Edit by edit through a minibinder for NATD1

The starting design was a helical minibinder of 90 residues, modelled against the protein NATD1 from Mirini. Its first two helices lay against the target's N-terminal stretch, while the second and third met a separate patch of helices and loops. All structures and binding outcomes here came from computation, not from experiment.

Target sequence: MNCGKLFSSLSSVLRSVCQPISFSRVLELIEHDVQNRRFNMTLPSDTAYVEYFEANGFINLHHIFVPQRYRTIGIGQDLAREVLEYCVENNIKVILSCPYLVTFYKQHPYPQFKKIVKGVVNVKRK

Starting binder: MSEEERLEEELEELFREFRESLEELRRLLAKTKDKADKIALHDFFRRRTRDRFLSFLRKVIPNERIMDMAFEKMEKLRKKYDKIMEEIQQ

Predicted complex (target, then binder):
Amino acid sequence: MNCGKLFSSLSSVLRSVCQPISFSRVLELIEHDVQNRRFNMTLPSDTAYVEYFEANGFINLHHIFVPQRYRTIGIGQDLAREVLEYCVENNIKVILSCPYLVTFYKQHPYPQFKKIVKGVVNVKRK
Amino acid sequence: MSEEERLEEELEELFREFRESLEELRRLLAKTKDKADKIALHDFFRRRTRDRFLSFLRKVIPNERIMDMAFEKMEKLRKKYDKIMEEIQQ
Repeated sequence: MNCGKLFSSLSSVLRSVCQPISFSRVLELIEHDVQNRRFNMTLPSDTAYVEYFEANGFINLHHIFVPQRYRTIGIGQDLAREVLEYCVENNIKVILSCPYLVTFYKQHPYPQFKKIVKGVVNVKRK
Repeated sequence: MSEEERLEEELEELFREFRESLEELRRLLAKTKDKADKIALHDFFRRRTRDRFLSFLRKVIPNERIMDMAFEKMEKLRKKYDKIMEEIQQ
């Protein structure tokens, strides 16, 4: 019995009970660089990343970088999601001060993100 | 056939498959009412497209001509994706 074709199309995703597992496979795409306080996503010949500060038992996600040529394929969205999912899986509490991540969080108000997002810094441009 | 010609053919095939997947996404979204299911369809499409695209790019480096071709095709796909999503929002 060949089961490999069960997930070859988008319609199979909706019929599959494996869907929650697919959403929790965040470690394939990012590496937590604890020493440099970054979450890295390795790209062909380049790196995208999210930087954080440690603060009062939380991490403050303050900066996201995506190499310019990769900005058109949604790497920023993928990176934001993978970092927050990583934090969910590892029960890491976060503060969001990066405007991009704040916007992403507001646009994707999932219950699992709400459990670990403990603060959002509303930084207005002057 | 040369390695470069092989990669160009693979690139054409890859983006033909991406465009087909995008049309499938459009059809499934039209038939899907549950918001969580719509989000899952978008996530699966984007993740699979991204993973396959990056896998292809790893075969291509350091050939910058084919890299540039690939990113041009991806920009066109993204614009089509954005337009489809805008139309569905109406």

Each variant was compared with the parent sequence, meaning the best design up to that point. Residues belong to the binder unless marked as the target's.

The first variant was I39K/F45M, in helix 2. I39 had no steady target contact, and F45 packed against target L10. The pair was predicted to weaken binding greatly. No reliable pose emerged, so neither edit could be singled out.

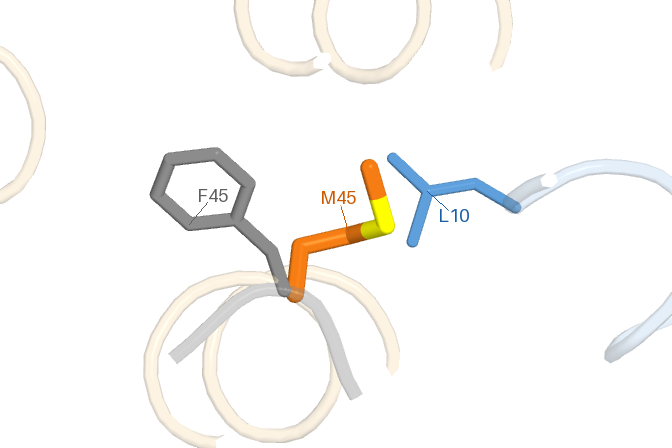
F45M near target L10, with the variant laid onto the earlier pose, the old side chain gray, the new one orange and target residues blue. Each close-up shows one of several predicted models, with close polar atoms joined by dashes; the discussion ignores those that don't recur across predictions.

F44D/L54F also changed helix 2, where F44 touched target L10 and V13, and L54 touched target L43, P44 and Y70. Predicted binding strengthened greatly, and this became the parent sequence. F54 kept those neighbors and added target I75, while D44 made no steady contact. The binder shifted, releasing target L10 and L14. The larger ring may have filled its hydrophobic site better, though giving up the N-terminal contacts could also have helped.

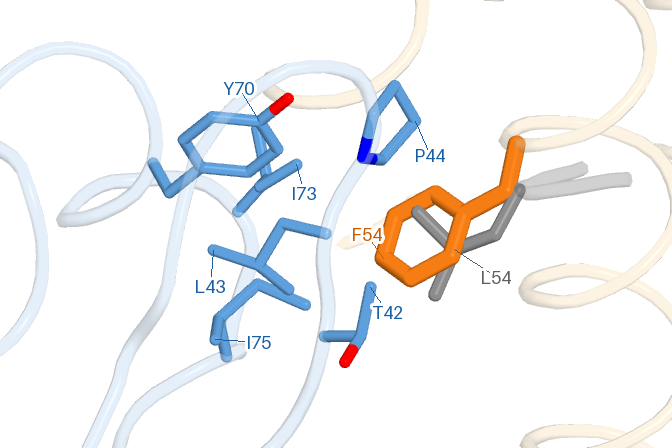
L54F among target L43, P44, Y70 and I75.

R58H/I61S altered the end of helix 2 and the following loop. Both old residues rested on target P44, and I61 also on target S45. The model predicted much weaker binding. H58 still touched the proline, but S61 only hydrogen-bonded to target S45, perhaps a poor exchange for nonpolar packing.

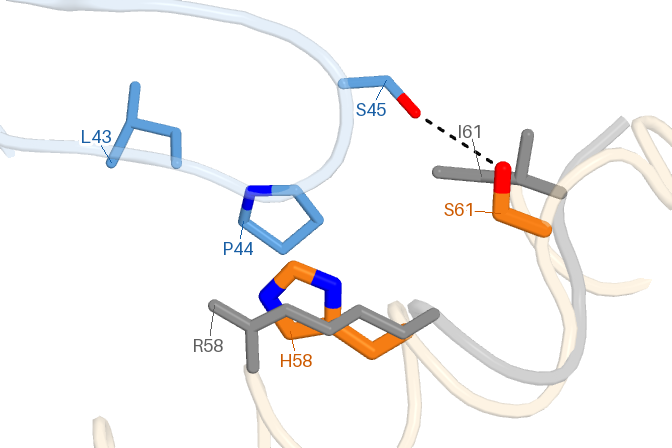
R58H and I61S beside target P44 and S45.

In F53M/I61E, the same loop isoleucine was replaced along with F53, a helix 2 residue lying on target I73. Binding was predicted to weaken. M53 kept that contact, and E61 touched target P44 and hydrogen-bonded to target S45. However, the pose moved and links to target G74, R81 and Y110 disappeared, which the new hydrogen bonds apparently did not offset.

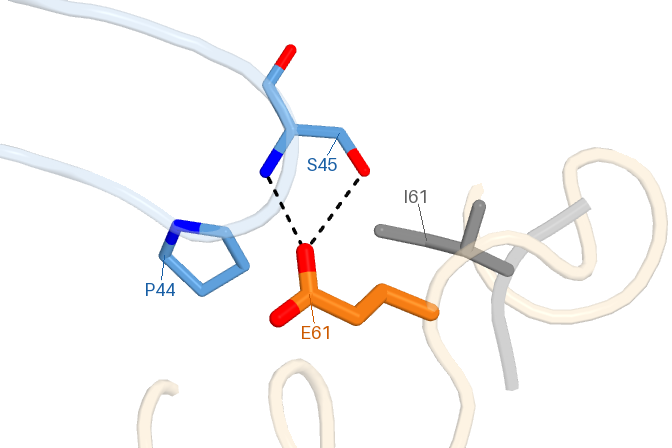
I61E beside target P44 and S45.

I61P changed only that loop residue over target P44 and S45. This was predicted to weaken binding. The proline made no steady contact and the binder shifted, suggesting that isoleucine's nonpolar reach mattered, although proline may also have distorted the loop.

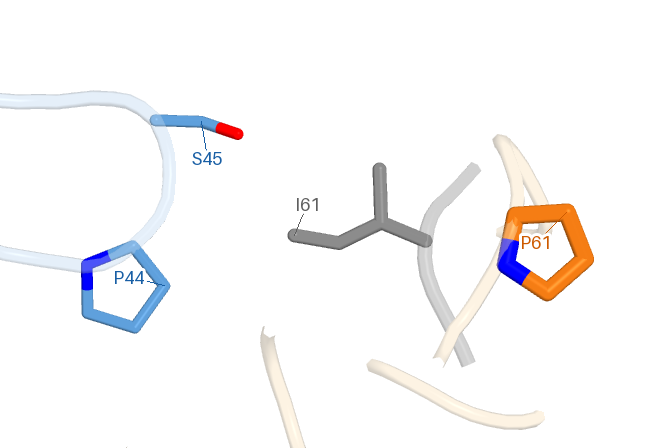
I61P with target P44 and S45.

Next came S21A/R78H. S21, in helix 1, had no steady partner, while R78, in helix 3, touched target I73 and hydrogen-bonded to its backbone. The pair was predicted to strengthen binding and was carried forward. In the adjusted pose, H78 lay against target I73 and G74, and A21 remained out of contact. A compact ring may suit that loop, though alanine could have helped by stabilizing its helix.

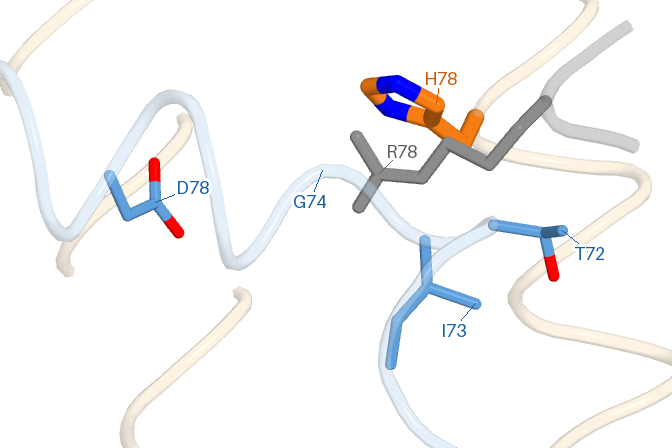
R78H near target T72, I73, G74 and D78.

R48E reversed the charge of a helix 2 residue with no steady target contact. Predicted binding stayed about the same, so the parent sequence stood. E48 and D51 both formed salt bridges with target R25, but exposed ion pairs often gain little over contact with water.

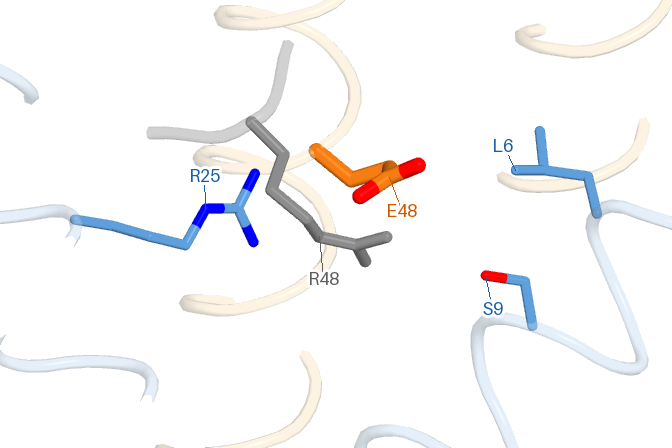
R48E near target L6, S9 and R25.

K31M/A40V replaced residues in helices 1 and 2, neither regularly touching the target. The prediction showed no real change in binding. M31 grazed target L6 and V40 met target C18, contacts that were probably too peripheral to matter.

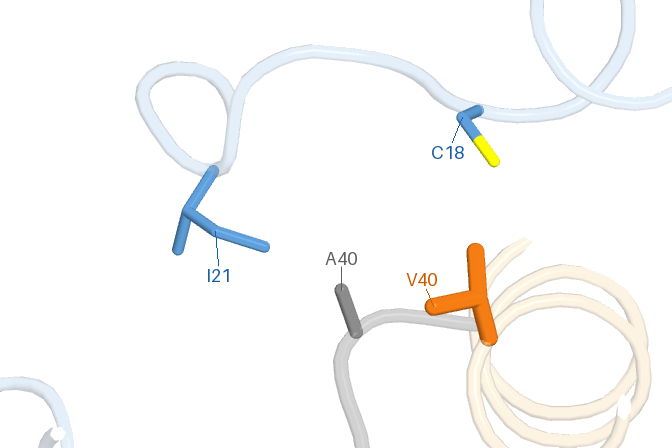
A40V near target C18 and I21.

D44E/M74A paired a helix 2 residue lacking steady contacts with M74, which lay on target I73 from helix 3. Binding was predicted to be essentially unchanged. A74 still reached that isoleucine, and E44 met target F7 and L10 as the binder shifted. Regaining the N-terminal stretch seemed to offer little.

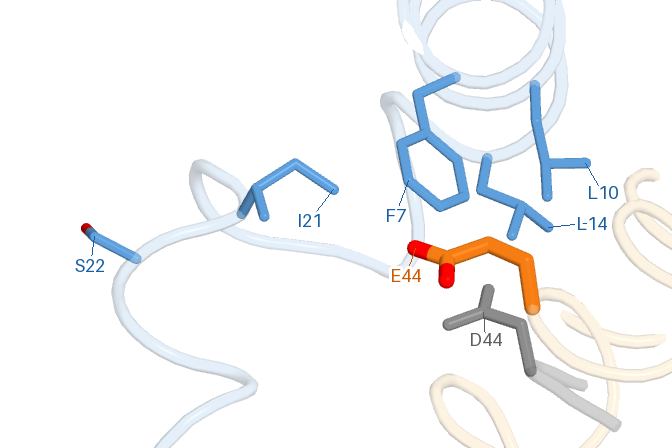
D44E near target F7, L10 and L14.

In R58Y/E64D, R58 had rested on target P44, and E64, in helix 3, had formed a salt bridge with target R69. The edits were predicted to weaken binding. Y58 kept the proline and added target V26, but D64 hardly reached target R69. The shorter acid may have cost the salt bridge, though the tyrosine was not tested alone.

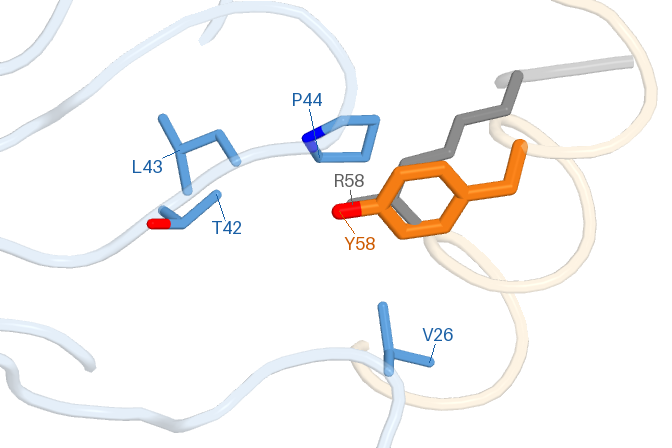
R58Y near target V26, L43 and P44.

A36I enlarged a residue early in helix 2 that had no steady target contact. It was predicted to strengthen binding and joined the parent sequence. I36 packed on target Y110, and the binder resettled so that I39 met target H108, while I39 and A40 made backbone hydrogen bonds with the tyrosine. Salt bridges to target D78 and R81 were lost, so anchoring this aromatic loop was probably worth more.

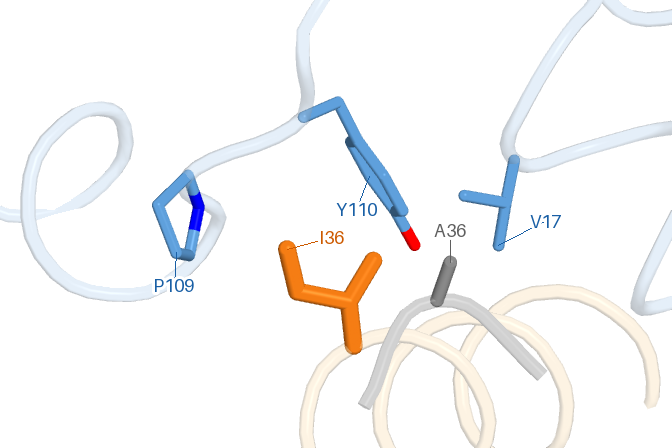
A36I near target P109 and Y110, with the old binder laid onto the new pose.

D43M/M74H came next. In helix 2, D43 touched target R81 and hydrogen-bonded to target H108 and Y110, while M74 lay on target I73. Weaker binding was predicted. H74 kept its contact, but M43 retained only target R81, and the hold of I36 and I39 on the aromatic loop loosened. The aspartate's hydrogen bonds may have positioned that loop.

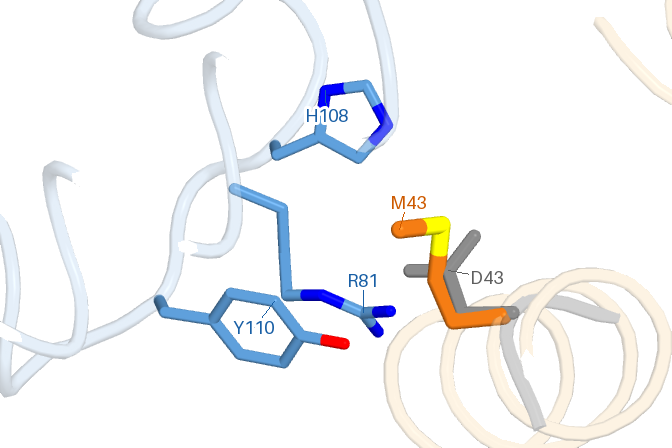
D43M beside target R81, H108 and Y110.

F53Y added a hydroxyl to the ring lying on target I73. This single edit was predicted to weaken binding sharply. Y53 had no steady contact, the binder moved, and I36, I39 and A40 lost links to target Y110. The site probably could not accommodate the extra polar group.

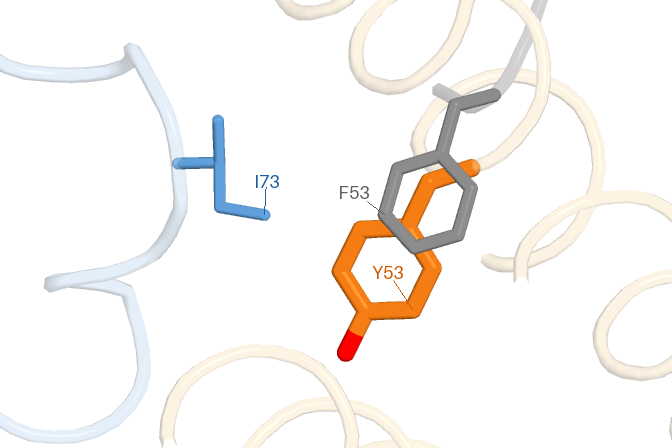
F53Y with target I73.

D37E/R52K made conservative swaps at two helix 2 positions without steady target contacts. Predicted binding was about level with the parent sequence. Neither new residue engaged the target, and the polar contacts that changed elsewhere had no evident net effect.

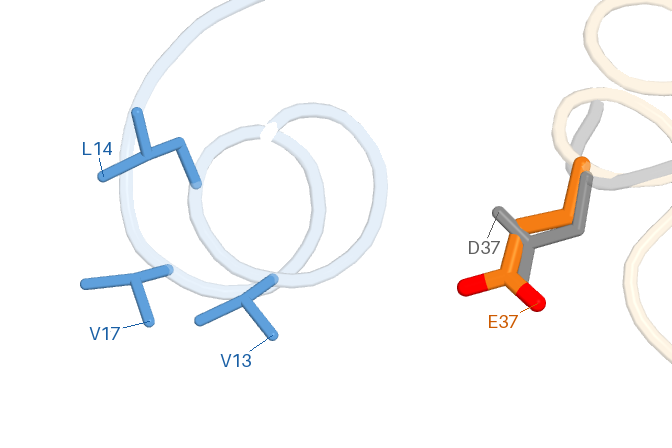
D37E near target V13, L14 and V17.

H42Y/R48E likewise changed two helix 2 residues with no regular partner. Again, binding was predicted to be little affected. Y42 only brushed target Q77 and E48 target S9, so both probably remained at the margin of the interface.

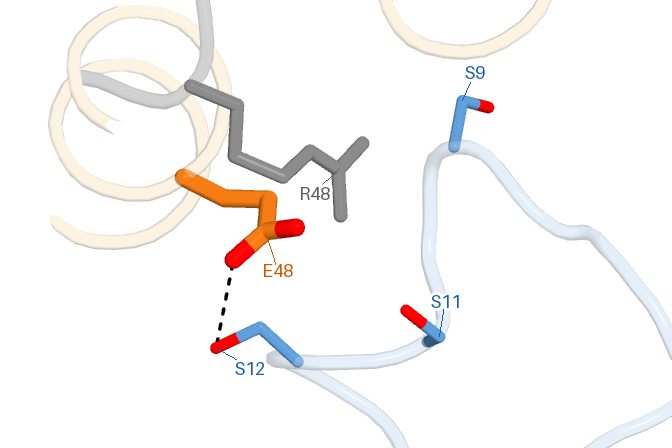
R48E near target S9, S11 and S12.

With R46H/H78A, the old residues were R46, against target Q77, and H78, against target I73 and G74. The model predicted a large loss of binding strength. Neither replacement held a steady contact, and the shifted binder also lost packing on target H108 and Y110. Both side chains may have been too short, but their effects could not be separated.

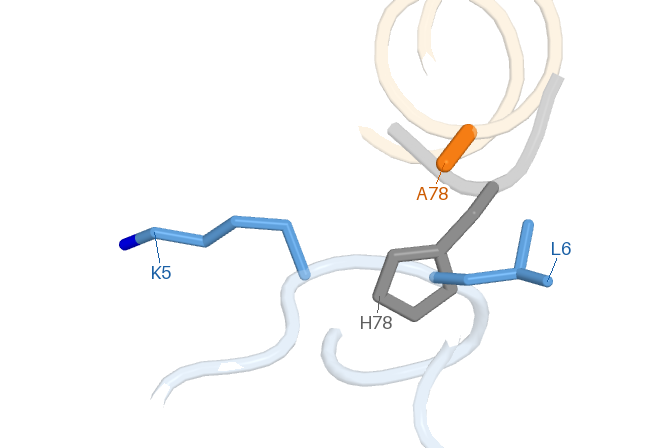
H78A with target K5 and L6, the old binder laid onto the new pose.

D37F/R47N replaced the uninvolved D37 and also R47, which sat in helix 2 near the like charge of target R81. The combination was predicted to weaken binding. F37 reached target L6 and N47 hydrogen-bonded to target R81, but I36 and I39 lost contacts with target Y110 and H108. That displacement probably outweighed any relief of repulsion.

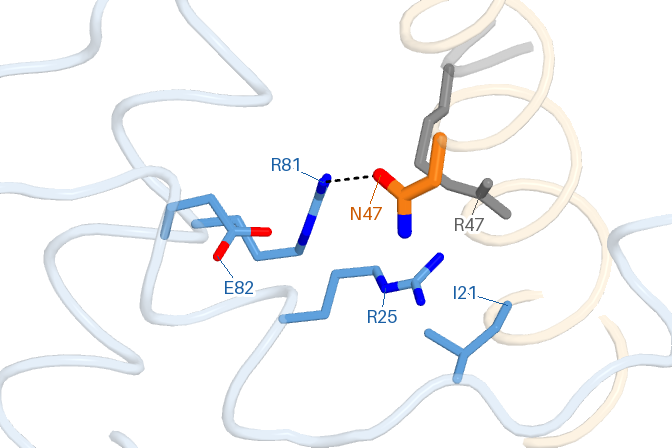
R47N near target R25, R81 and E82.

R47D/I61H replaced the same arginine beside target R81, along with I61 on target P44. Binding was predicted to weaken greatly. D47 formed salt bridges with target R25 and R81 but approached the like-charged target D78. H61 traded the proline for a hydrogen bond to target S45, and I36 and A40 left target Y110. Lost packing at both ends of helix 2 was a plausible cause.

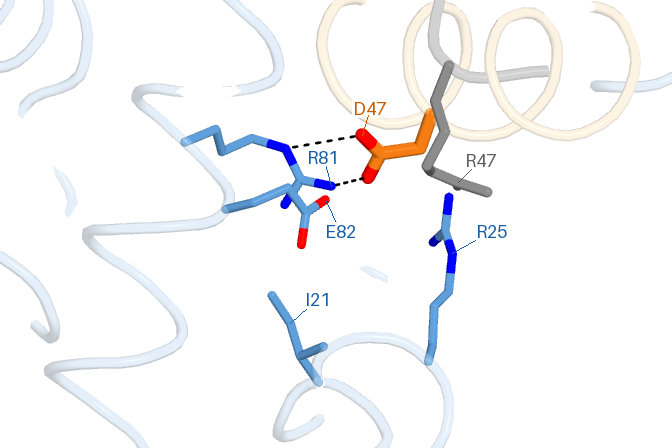
R47D near target R25, R81 and E82.

The best design overall was the A36I variant, carrying S21A/A36I/F44D/L54F/R78H. Its interface was modelled with confidence, and it was predicted to bind much more strongly than the starting design.

Final binder: MSEEERLEEELEELFREFREALEELRRLLAKTKDKIDKIALHDDFRRRTRDRFFSFLRKVIPNERIMDMAFEKMEKLHKKYDKIMEEIQQ

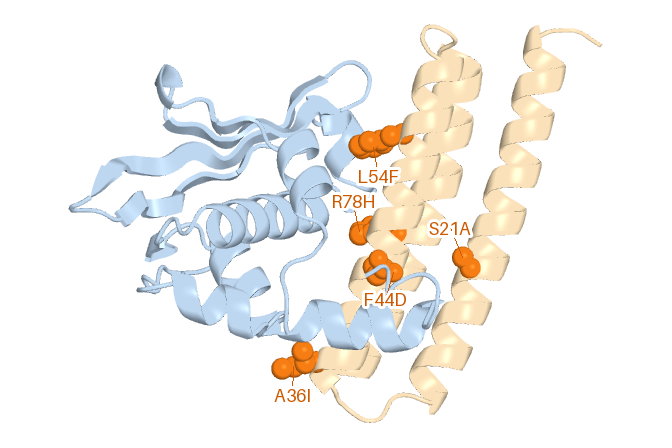
The final complex, with the target pale blue, the binder pale orange and side chains that differ from the start as orange spheres.

For this target, the predictions favored nonpolar packing in three places. Around target L43, P44, Y70 and I75, they favored phenylalanine at 54, with I61 covering the proline. Along target I73 and G74, they favored F53 and the compact H78, accompanied by F71. At target H108 and Y110, they favored isoleucine at 36, supported by I39, A40 and a hydrogen-bonding aspartate at 43. Charged residues flanked these patches: R50 paired with target D78 and E82, E64 and D68 paired with target R69, and R46 lay against target Q77. Only positions 36, 53 and 61 among these were tested by single edits, so the other preferences are less certain.

The predictions argued against a hydroxyl on the ring at 53, polar residues or proline at 61, and changes that pulled the binder off target Y110. Variants replacing R58 or R47 also fared worse, always alongside another edit, despite the apparent repulsion at 47. Extra salt bridges to target R25 and new contacts with the target's N-terminal stretch brought no predicted gain.